# Mutating a nanobody against a DUF433 protein

The target is a DUF433 domain-containing protein from the Terrabacteria group.

Target sequence: MPLPWIEKSQPEWNFLVSRPHKWRKQLYIKGTKIPASTVWSGTRTNKLTPEEAAENWDIPLKAVLEAIKYCEQNRDLLKMEALEERHLLEAAGIICEPEDSH

Starting nanobody binder, numbered sequentially along the chain: QVQLQESGGGLVQPGGSLRLSCTASESIGSFRIMGWYRQISGKERELVARIFNFDGRIDYSDSVKGRFTITRDNTKNTVYLQMNSLKRGDTAVYYCNAVELDYDGLQQIWGQGTQVTVSS

Predicted complex (target, then binder):
């Protein structure tokens, strides 16, 4: 059975790694399939402290802090990837209504 | 590989409540969308409620707004559907659904379904 995901370490980040993907370039929480933006967006939406977010996703607090910092530094990439994800979901018949659509 | 298991269905009187659970065999933090669909006998499967992981948005169908609530517990790999003020028209098989974007593309994962029957 082929391995679906292979992590690659990043020199700048202790808790974020890259994983192979056709179009997603953002980093993932080390040891998981959770993209950094998921932690960042979910934390903001649910108004969690970083400690609450660490508990919510069962990841180290330092991983949450790195995800937040990384996402703040990479907003343009994350916006582009969110749009691509929305496009793919809509093409599969999963209707998405972002804030500025319609 | 990823499996979803629903539970919590059953027989309930109109006006009653049930809570459905859906437990995943892997971390639900990696899914892009999780939700509940239902199939009323003789009709196509329809959306009930879903959570979008990338922005936290929750969608409810108009027929369940204000009565049903979807929540997640990532530490238990479980999504819940609290169903209040149940009506006979809510009788259906309820299916858990997850959407994942992996290396090979978009994948949809479905549970086997749990029956909810609202009858006096």
């Amino acid at each position: 059975m082929p391995l679906p995901w292979i992590e690659k370490s990043q020199p700048e980040w202790n808790f974020l790694v890259s994983r192979p993907h056709k179009w997603r370039k953002q980093l993932y929480i080390k040891g998981t399939k959770i993209p950094a933006s998921t932690v960042w967006s979910g934390t903001r939406t649910n108004k969690l402290t970083p400690e609450e977010a660490a508990e919510n996703w069962d990841i180290p607090l330092k991983a949450v802090l790195e995800a937040i910092k990384y996402c703040e530094q990479n907003r343009d990439l994350l916006k582009m990837e969110a749009l691509e994800e929305r496009h793919l979901l809509e093409a599969a018949g999963i209707i998405c209504e972002p804030e500025d659509s319609h | 590989q990823v499996q979803l298991q629903e539970s919590g269905g059953g027989l309930v009187q109109p006006g009653g409540s049930l809570r459905l659970s859906c437990t995943a065999s892997e971390s639900i933090g990696s899914f892009r969308i999780m939700g509940w669909y239902r199939q009323i006998s003789g009709k196509e499967r329809e959306l009930v409620a879903r959570i979008f992981n990338f922005d936290g948005r929750i969608d409810y169908s108009d027929s369940v707004k204000g009565r049903f609530t979807i929540t997640r517990d990532n530490t238990k790999n479980t999504v819940y559907l609290q169903m209040n003020s149940l009506k006979r028209g809510d009788t259906a098989v309820y299916y858990c659904n997850a959407v994942e974007l992996d290396y090979d593309g978009l994948q949809q994962i479905w549970g086997q379904g749990t029956q909810v029957t609202v009858s006096s």

Every structure and binding outcome here is a computed prediction, with no measurement behind it.

## Step 1: S30->K

As a result of S30->K in CDR1, predicted affinity toward the target is lost. The serine rests against the target's K33, whereas the lysine variant cannot be placed reliably on the target. Repulsion between the two lysines is a plausible cause. The starting design stays.

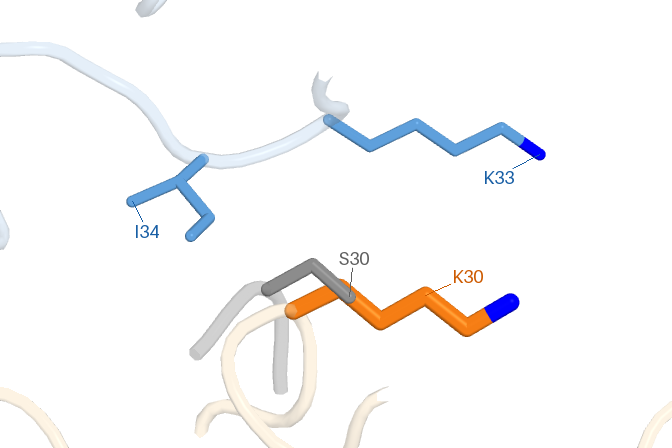
S30->K near target K33 and I34, with the old side chain in gray, the new one in orange and target residues in blue. Dashes in these pictures mark polar contacts in a single prediction; a bond that most other predictions lack is treated as absent in the text.

## Step 2: Y103->L

The Y103->L variant is set against the best design so far, and its predicted binding is indistinguishable. In CDR3, the tyrosine lies against target loop residues P20 and H21, while leucine keeps only P20. The ring's contact with H21 seems dispensable. Tyrosine stays.

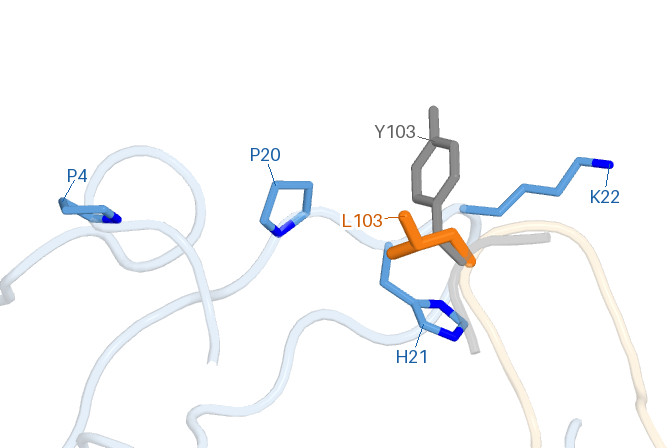
Y103->L with target P4, P20, H21 and K22.

## Step 3: Y103->W

A larger ring, Y103->W in the binder, leaves predicted binding as is. Tryptophan keeps the target's H21 and trades P20 for P2 and L3 near the N-terminus. The extra nonpolar surface finds partners but brings no evident benefit, and it is not kept.

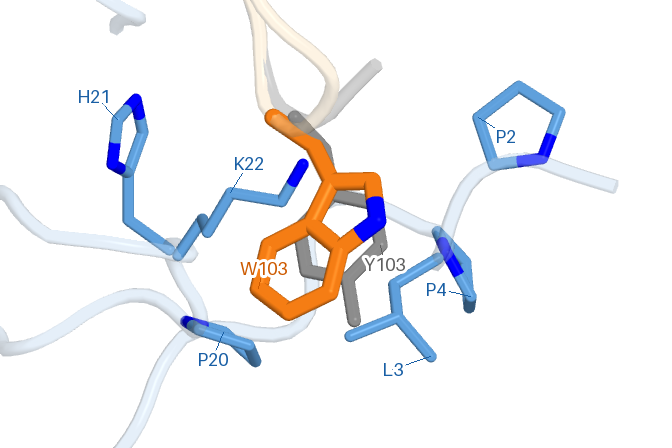
Y103->W with target P2, L3, P20 and H21.

## Step 4: F54->L

With F54->L in CDR2, the binder's modelled hold on the target is unchanged. Both residues hydrogen-bond through their backbone to S41 on a target helix, and leucine also leans on S37 and S41. A backbone bond needs no particular side chain, which may explain the tolerance. Phenylalanine stays.

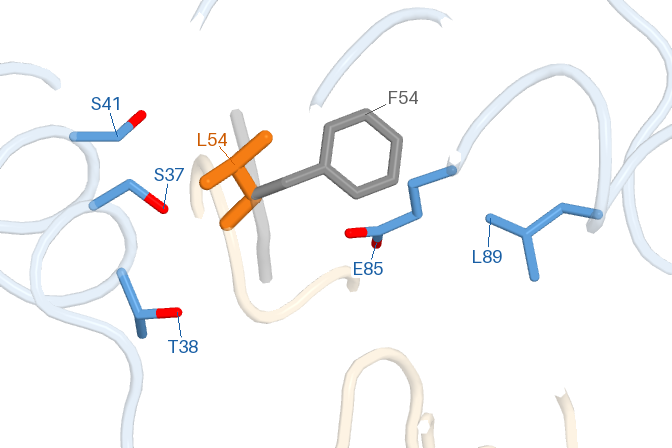
F54->L with target S37, T38 and S41.

## Step 5: S27->G

As a result of S27->G in CDR1, predicted affinity is neither gained nor lost. Serine only grazes the target's I34, and glycine has no lasting contact, so there appears to be little to lose. The mutation is not kept.

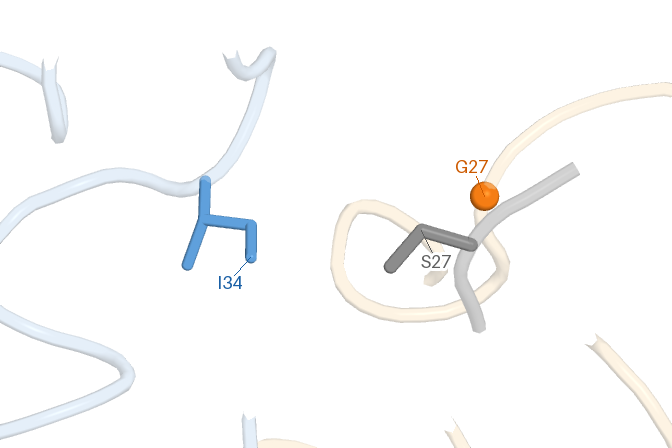
S27->G beside target I34.

## Step 6: Y103->M

The Y103->M variant matches the best design so far in predicted binding. Like leucine, the flexible methionine touches the target's P20 and gives up H21. The size and shape of a hydrophobic side chain seem to matter little at this CDR3 position. The starting design remains the best so far.

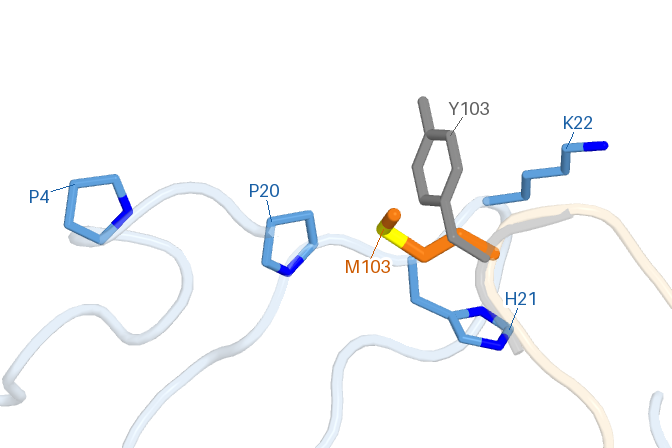
Y103->M with target P4, P20, H21 and K22.

## Step 7: F54->A and D102->G

Two smaller residues, F54->A in CDR2 and D102->G in CDR3, strengthen predicted binding. Position 54 exchanges its bond to target S41 for a backbone-to-backbone hydrogen bond with G42. Where aspartate only brushed target W5 and H21, G102 hydrogen-bonds to H21 through its backbone.

The binder's Y103 also gains a backbone bond to H21, and its D104 meets target K22, while its L101 leaves target E85. Trimming side chains may let both loops bring their backbones closer, though neither mutation can be credited alone. Both are carried forward.

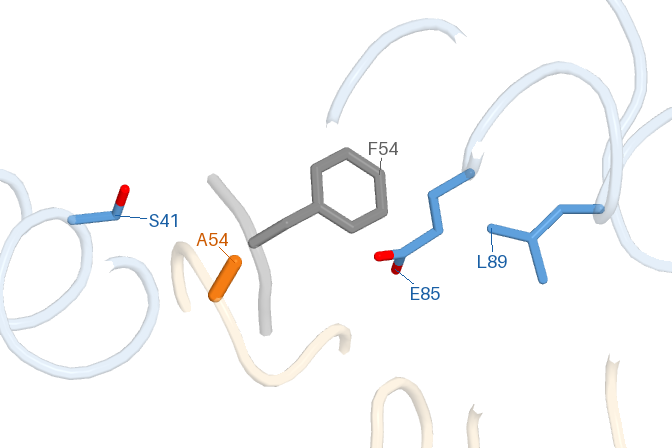
F54->A with target S41, E85 and L89.

## Step 8: F31->L and R32->E

With F31->L and R32->E in CDR1, the predicted hold on the target loosens. Position 31 makes no stable contact with either side chain. The binder's R32 hydrogen-bonds to target T38 and forms a salt bridge with E85, at the price of sitting near the positive R24.

Glutamate reverses this arrangement, pairing with R24 but lying near the negative E85, and the T38 bond disappears. The binder's Y103 also loses its backbone bond to target H21. The pair leaves the cause uncertain, and both mutations are dropped.

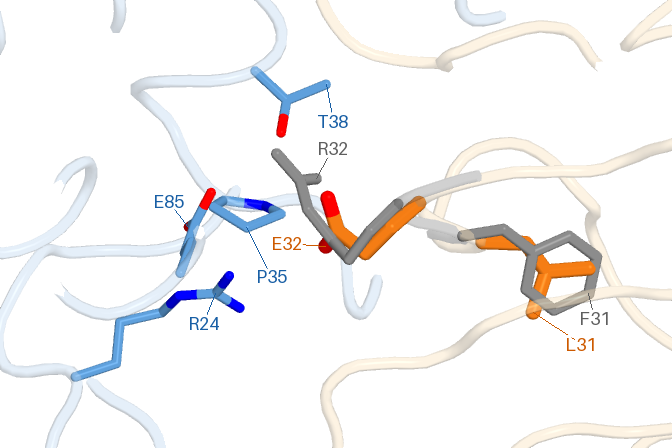
R32->E and F31->L with target R24, P35, T38 and E85.

## Step 9: A54->Y and D104->Q

As a result of A54->Y in CDR2 and D104->Q in CDR3, predicted affinity falls. Tyrosine reaches the target's A82 but forfeits the backbone bond with G42. Glutamine loses the aspartate's contact with target K22.

The binder's L101 also shifts from target W23 and R24 back to E85, and Y103 loses its backbone bond to H21. Several features of the step 7 fit are thus undone, and either mutation could be responsible. Neither is kept.

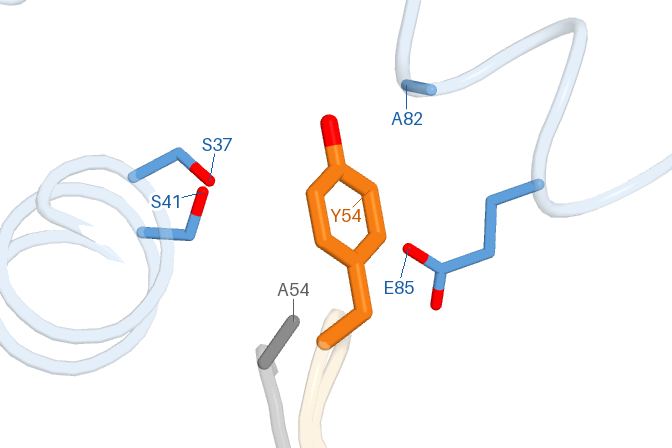
A54->Y with target S37, S41, A82 and E85.

## Step 10: R32->E

The R32->E variant, this time with F31 intact, is predicted to bind less well than the best design so far. Glutamate gives up the arginine's bonds to target T38 and E85 and sits near E85's like charge, with no salt bridge to R24 in return. In this design the charge reversal is harmful by itself, probably because nothing makes up for the lost bonds. Arginine stays.

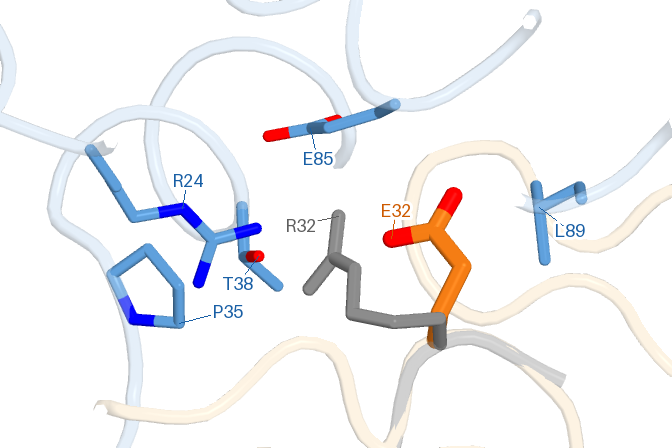
R32->E with target R24, T38, E85 and L89.

## Step 11: N53->I

A polar-to-hydrophobic swap in CDR2, N53->I, greatly strengthens predicted binding. The residue's own contacts hardly explain this: asparagine skims target T38, and isoleucine only skims W57.

More happens around it. The binder's A54 settles against T38, its framework residue N74 meets W57, and its E100 forms a salt bridge with target K33, although D104 leaves target K22. The branched isoleucine may reshape CDR2 or adjust how the whole binder sits. It is carried forward.

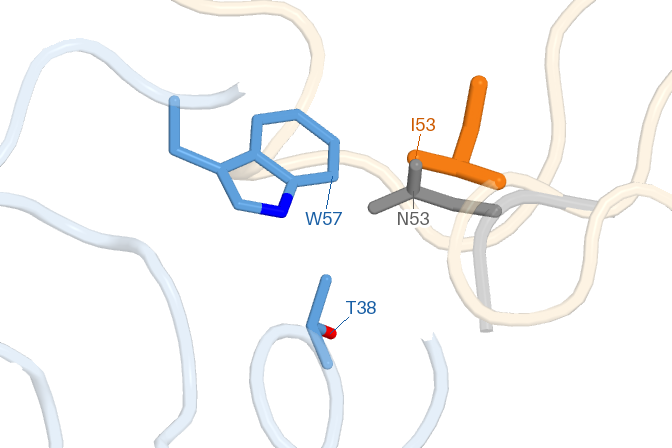
N53->I with target T38 and W57.

## Step 12: R32->E

With R32->E, now alongside I53, the predicted hold is essentially unchanged. Glutamate again loses the bonds to target T38 and E85 and sits near E85's negative charge, but here it pairs with R24. The binder's framework T75 also touches target N56.

The R24 bridge appeared in step 8 as well without preventing a loss, so the improved fit around I53 may be what cushions the swap. A mutation's cost can depend on the rest of the design. Arginine is retained.

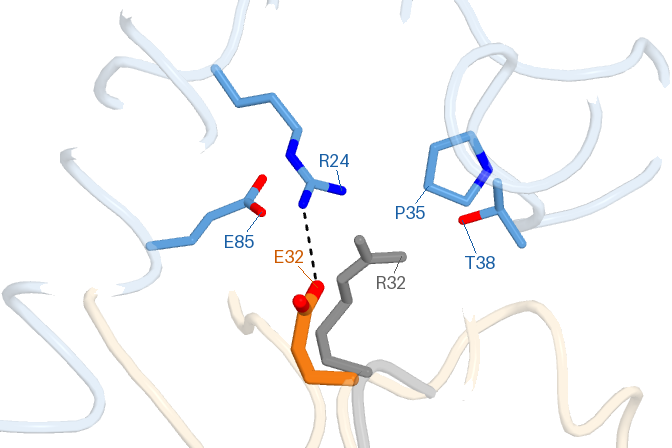
R32->E with target R24, P35, T38 and E85.

## Step 13: G56->A and L106->A

As a result of G56->A in CDR2 and L106->A in CDR3, predicted affinity declines. Position 56 only brushes target N46 either way. Leucine covers L88 and L89 on a target helix, while the shorter alanine reaches only L89.

The binder's I33 also loses L89, and its R50 and F52 slide along the target from I94 and I95 to I95 and C96. Thinner hydrophobic cover could explain the loss, but so could restricting CDR2 by replacing its glycine. Both mutations are dropped.

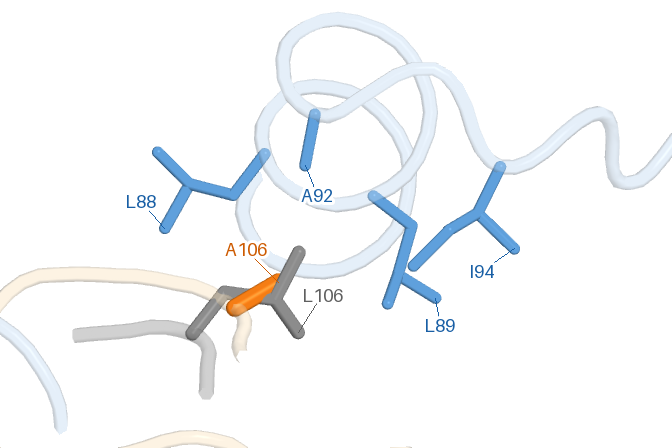
L106->A with target L88, L89, A92 and I94.

## Step 14: L101->R

The L101->R variant is set against the best design so far, and its predicted binding is inferior. This CDR3 leucine lies against target W23 and R24. Arginine leaves W23, touches P35 and forms a salt bridge with E85, but brings its positive charge next to R24.

Meanwhile the binder's R32 loses its hydrogen bond to T38 and its snug fit against E85. The two binder arginines seem to compete for one site, so a new salt bridge need not be a net gain. Leucine stays.

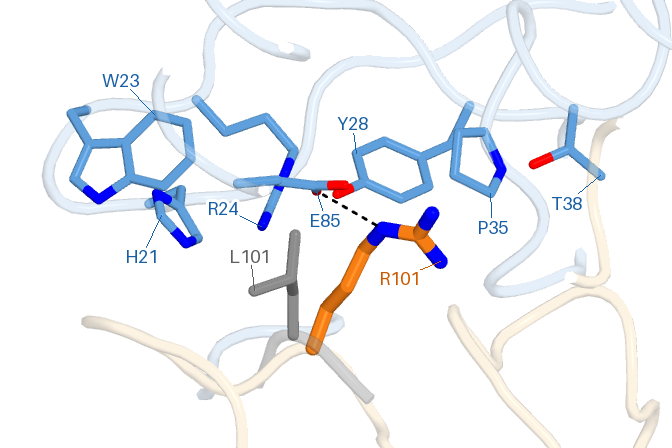
L101->R with target W23, R24, P35, T38 and E85.

## Step 15: L106->V

A shorter branched residue in CDR3, L106->V, leaves predicted binding as is. Valine keeps target L88 and L89 and adds A92. The binder's I33, R50 and F52 shift much as in step 13, so those shifts alone probably do not explain that loss. Covering both target leucines may matter more. The mutation is not kept.

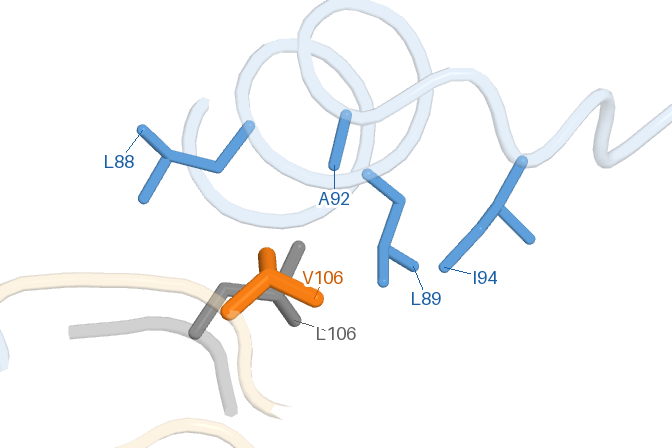
L106->V with target L88, L89, A92 and I94.

## Step 16: Y103->K

With Y103->K, the predicted hold on the target tightens. Tyrosine lies against target P20 and H21, whereas lysine hydrogen-bonds to the backbone of L3 and rests along W5. The binder's T75 also meets target N56.

Lysine offers a long nonpolar stem for the tryptophan ring and an amino tip for a backbone carbonyl. That combination may be what leucine, tryptophan and methionine lacked, although they were tried in the starting design. K103 is carried forward.

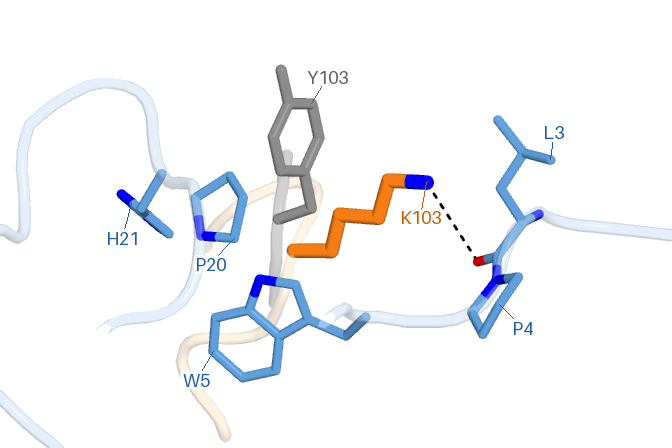
Y103->K with target L3, W5, P20 and H21.

## Step 17: E26->W and S30->E

As a result of E26->W and S30->E in CDR1, predicted affinity drops sharply. Tryptophan gives up E26's salt bridge to target K33 and finds no lasting partner. E30 touches K33, as serine did, but forms no replacement bridge.

The binder's S27, L101 and K103 also lose target I34, R24 and W5, respectively. The missing salt bridge is a likely contributor, though the mutations are not tested separately. Neither is kept.

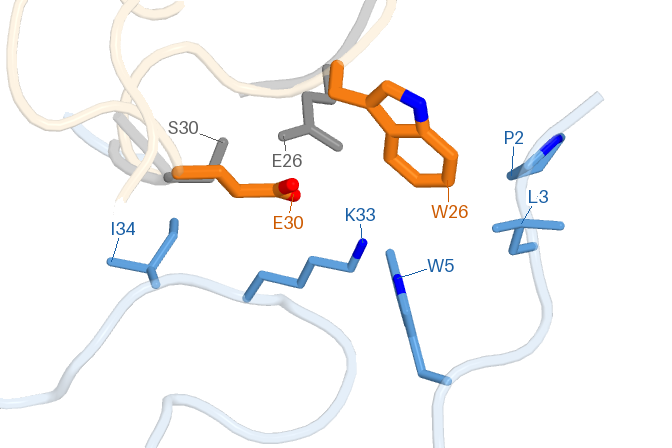
S30->E and E26->W with target L3, W5, K33 and I34.

## Step 18: A54->G and L101->S

The variant with A54->G in CDR2 and L101->S in CDR3 is predicted to bind far less well than the best design so far. Alanine's methyl group sits against target T38, while glycine makes only glancing contacts nearby. Serine gains a backbone hydrogen bond to target H21 but abandons leucine's contacts with W23 and R24. The binder's S27 and K103 again lose target I34 and W5.

Both mutations remove nonpolar contact, which plausibly outweighs the new bond, but their shares are unknown. Both are dropped.

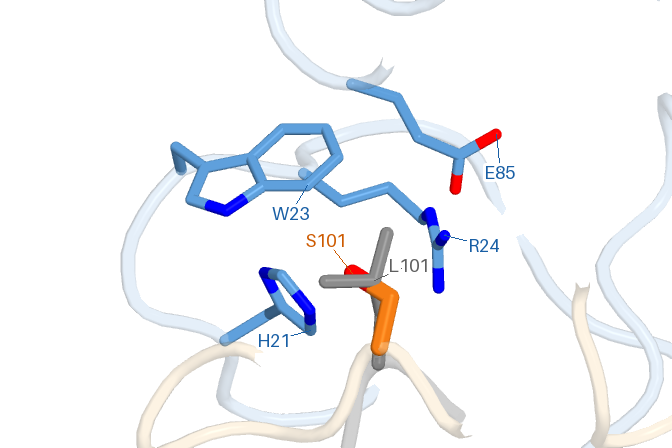
L101->S with target H21, W23, R24 and E85.

## Step 19: I28->A and A54->V

Paired changes in CDR1 and CDR2, I28->A and A54->V, greatly weaken predicted binding. Beforehand, I28 lightly touches target W57 and A54 rests on target T38. Afterwards, the model gives no dependable arrangement of the complex, so contacts cannot explain the loss. Valine might crowd the target helix, or I28 might be needed to support CDR1. Neither mutation is kept.

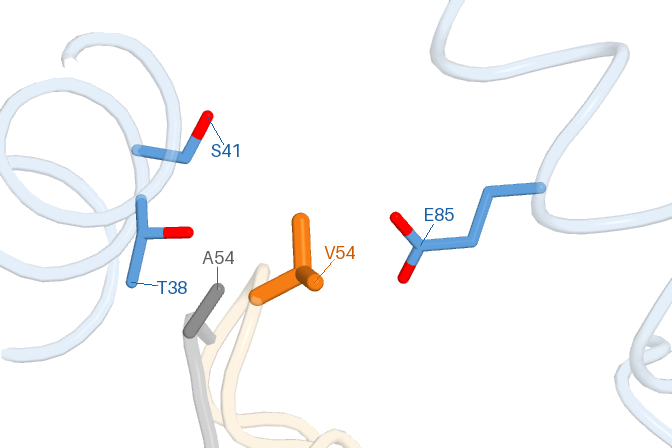
A54->V with target T38, S41 and E85.

## The best design

The overall best comes from step 16 and carries N53->I, F54->A, D102->G and Y103->K. It is predicted to bind far better than the starting design, with a confidently modelled interface.

Final sequence: QVQLQESGGGLVQPGGSLRLSCTASESIGSFRIMGWYRQISGKERELVARIFIADGRIDYSDSVKGRFTITRDNTKNTVYLQMNSLKRGDTAVYYCNAVELGKDGLQQIWGQGTQVTVSS

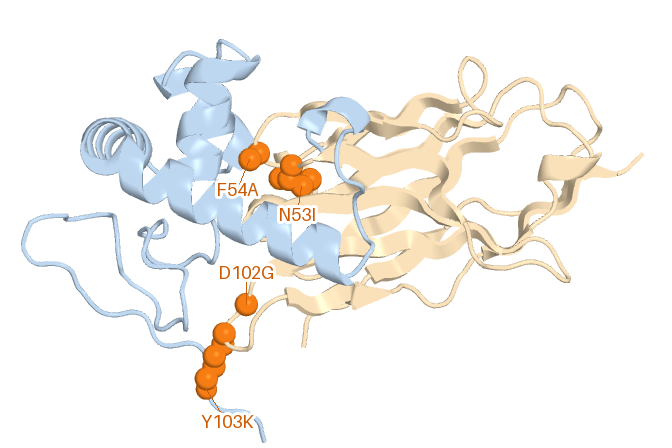
The whole final complex, with the target in pale blue, the binder in pale orange and the side chains that differ from the start as orange spheres.

## What this target wants from a binder

The predictions favor acidic partners for the target's K33, supplied by binder E26 and E100, with a small serine at position 30. Arginine at binder position 32 suits target T38 and E85, although glutamate is tolerated once I53 is present.

In CDR2, they favor isoleucine at 53 and, with it, alanine at 54 against target T38. In CDR3, they favor leucine at 101 against target W23 and R24, glycine at 102 with its backbone bonded to H21, and lysine at 103 reaching L3 and W5. Position 106 takes leucine or valine to cover target L88 and L89. Binder I33, R50, F52, V99 and Q108 line the target's hydrophobic stretch at L89, I94 and I95, and framework N74 and T75 meet the N56 and W57 patch, but none of these binder positions is varied.

The predictions argue against lysine at binder position 30 and arginine at 101, both of which sit beside positive target residues. Removing E26, shrinking L101 or L106 to serine or alanine, respectively, and replacing A54 also accompany predicted losses, though only in paired mutations, so those warnings are less certain.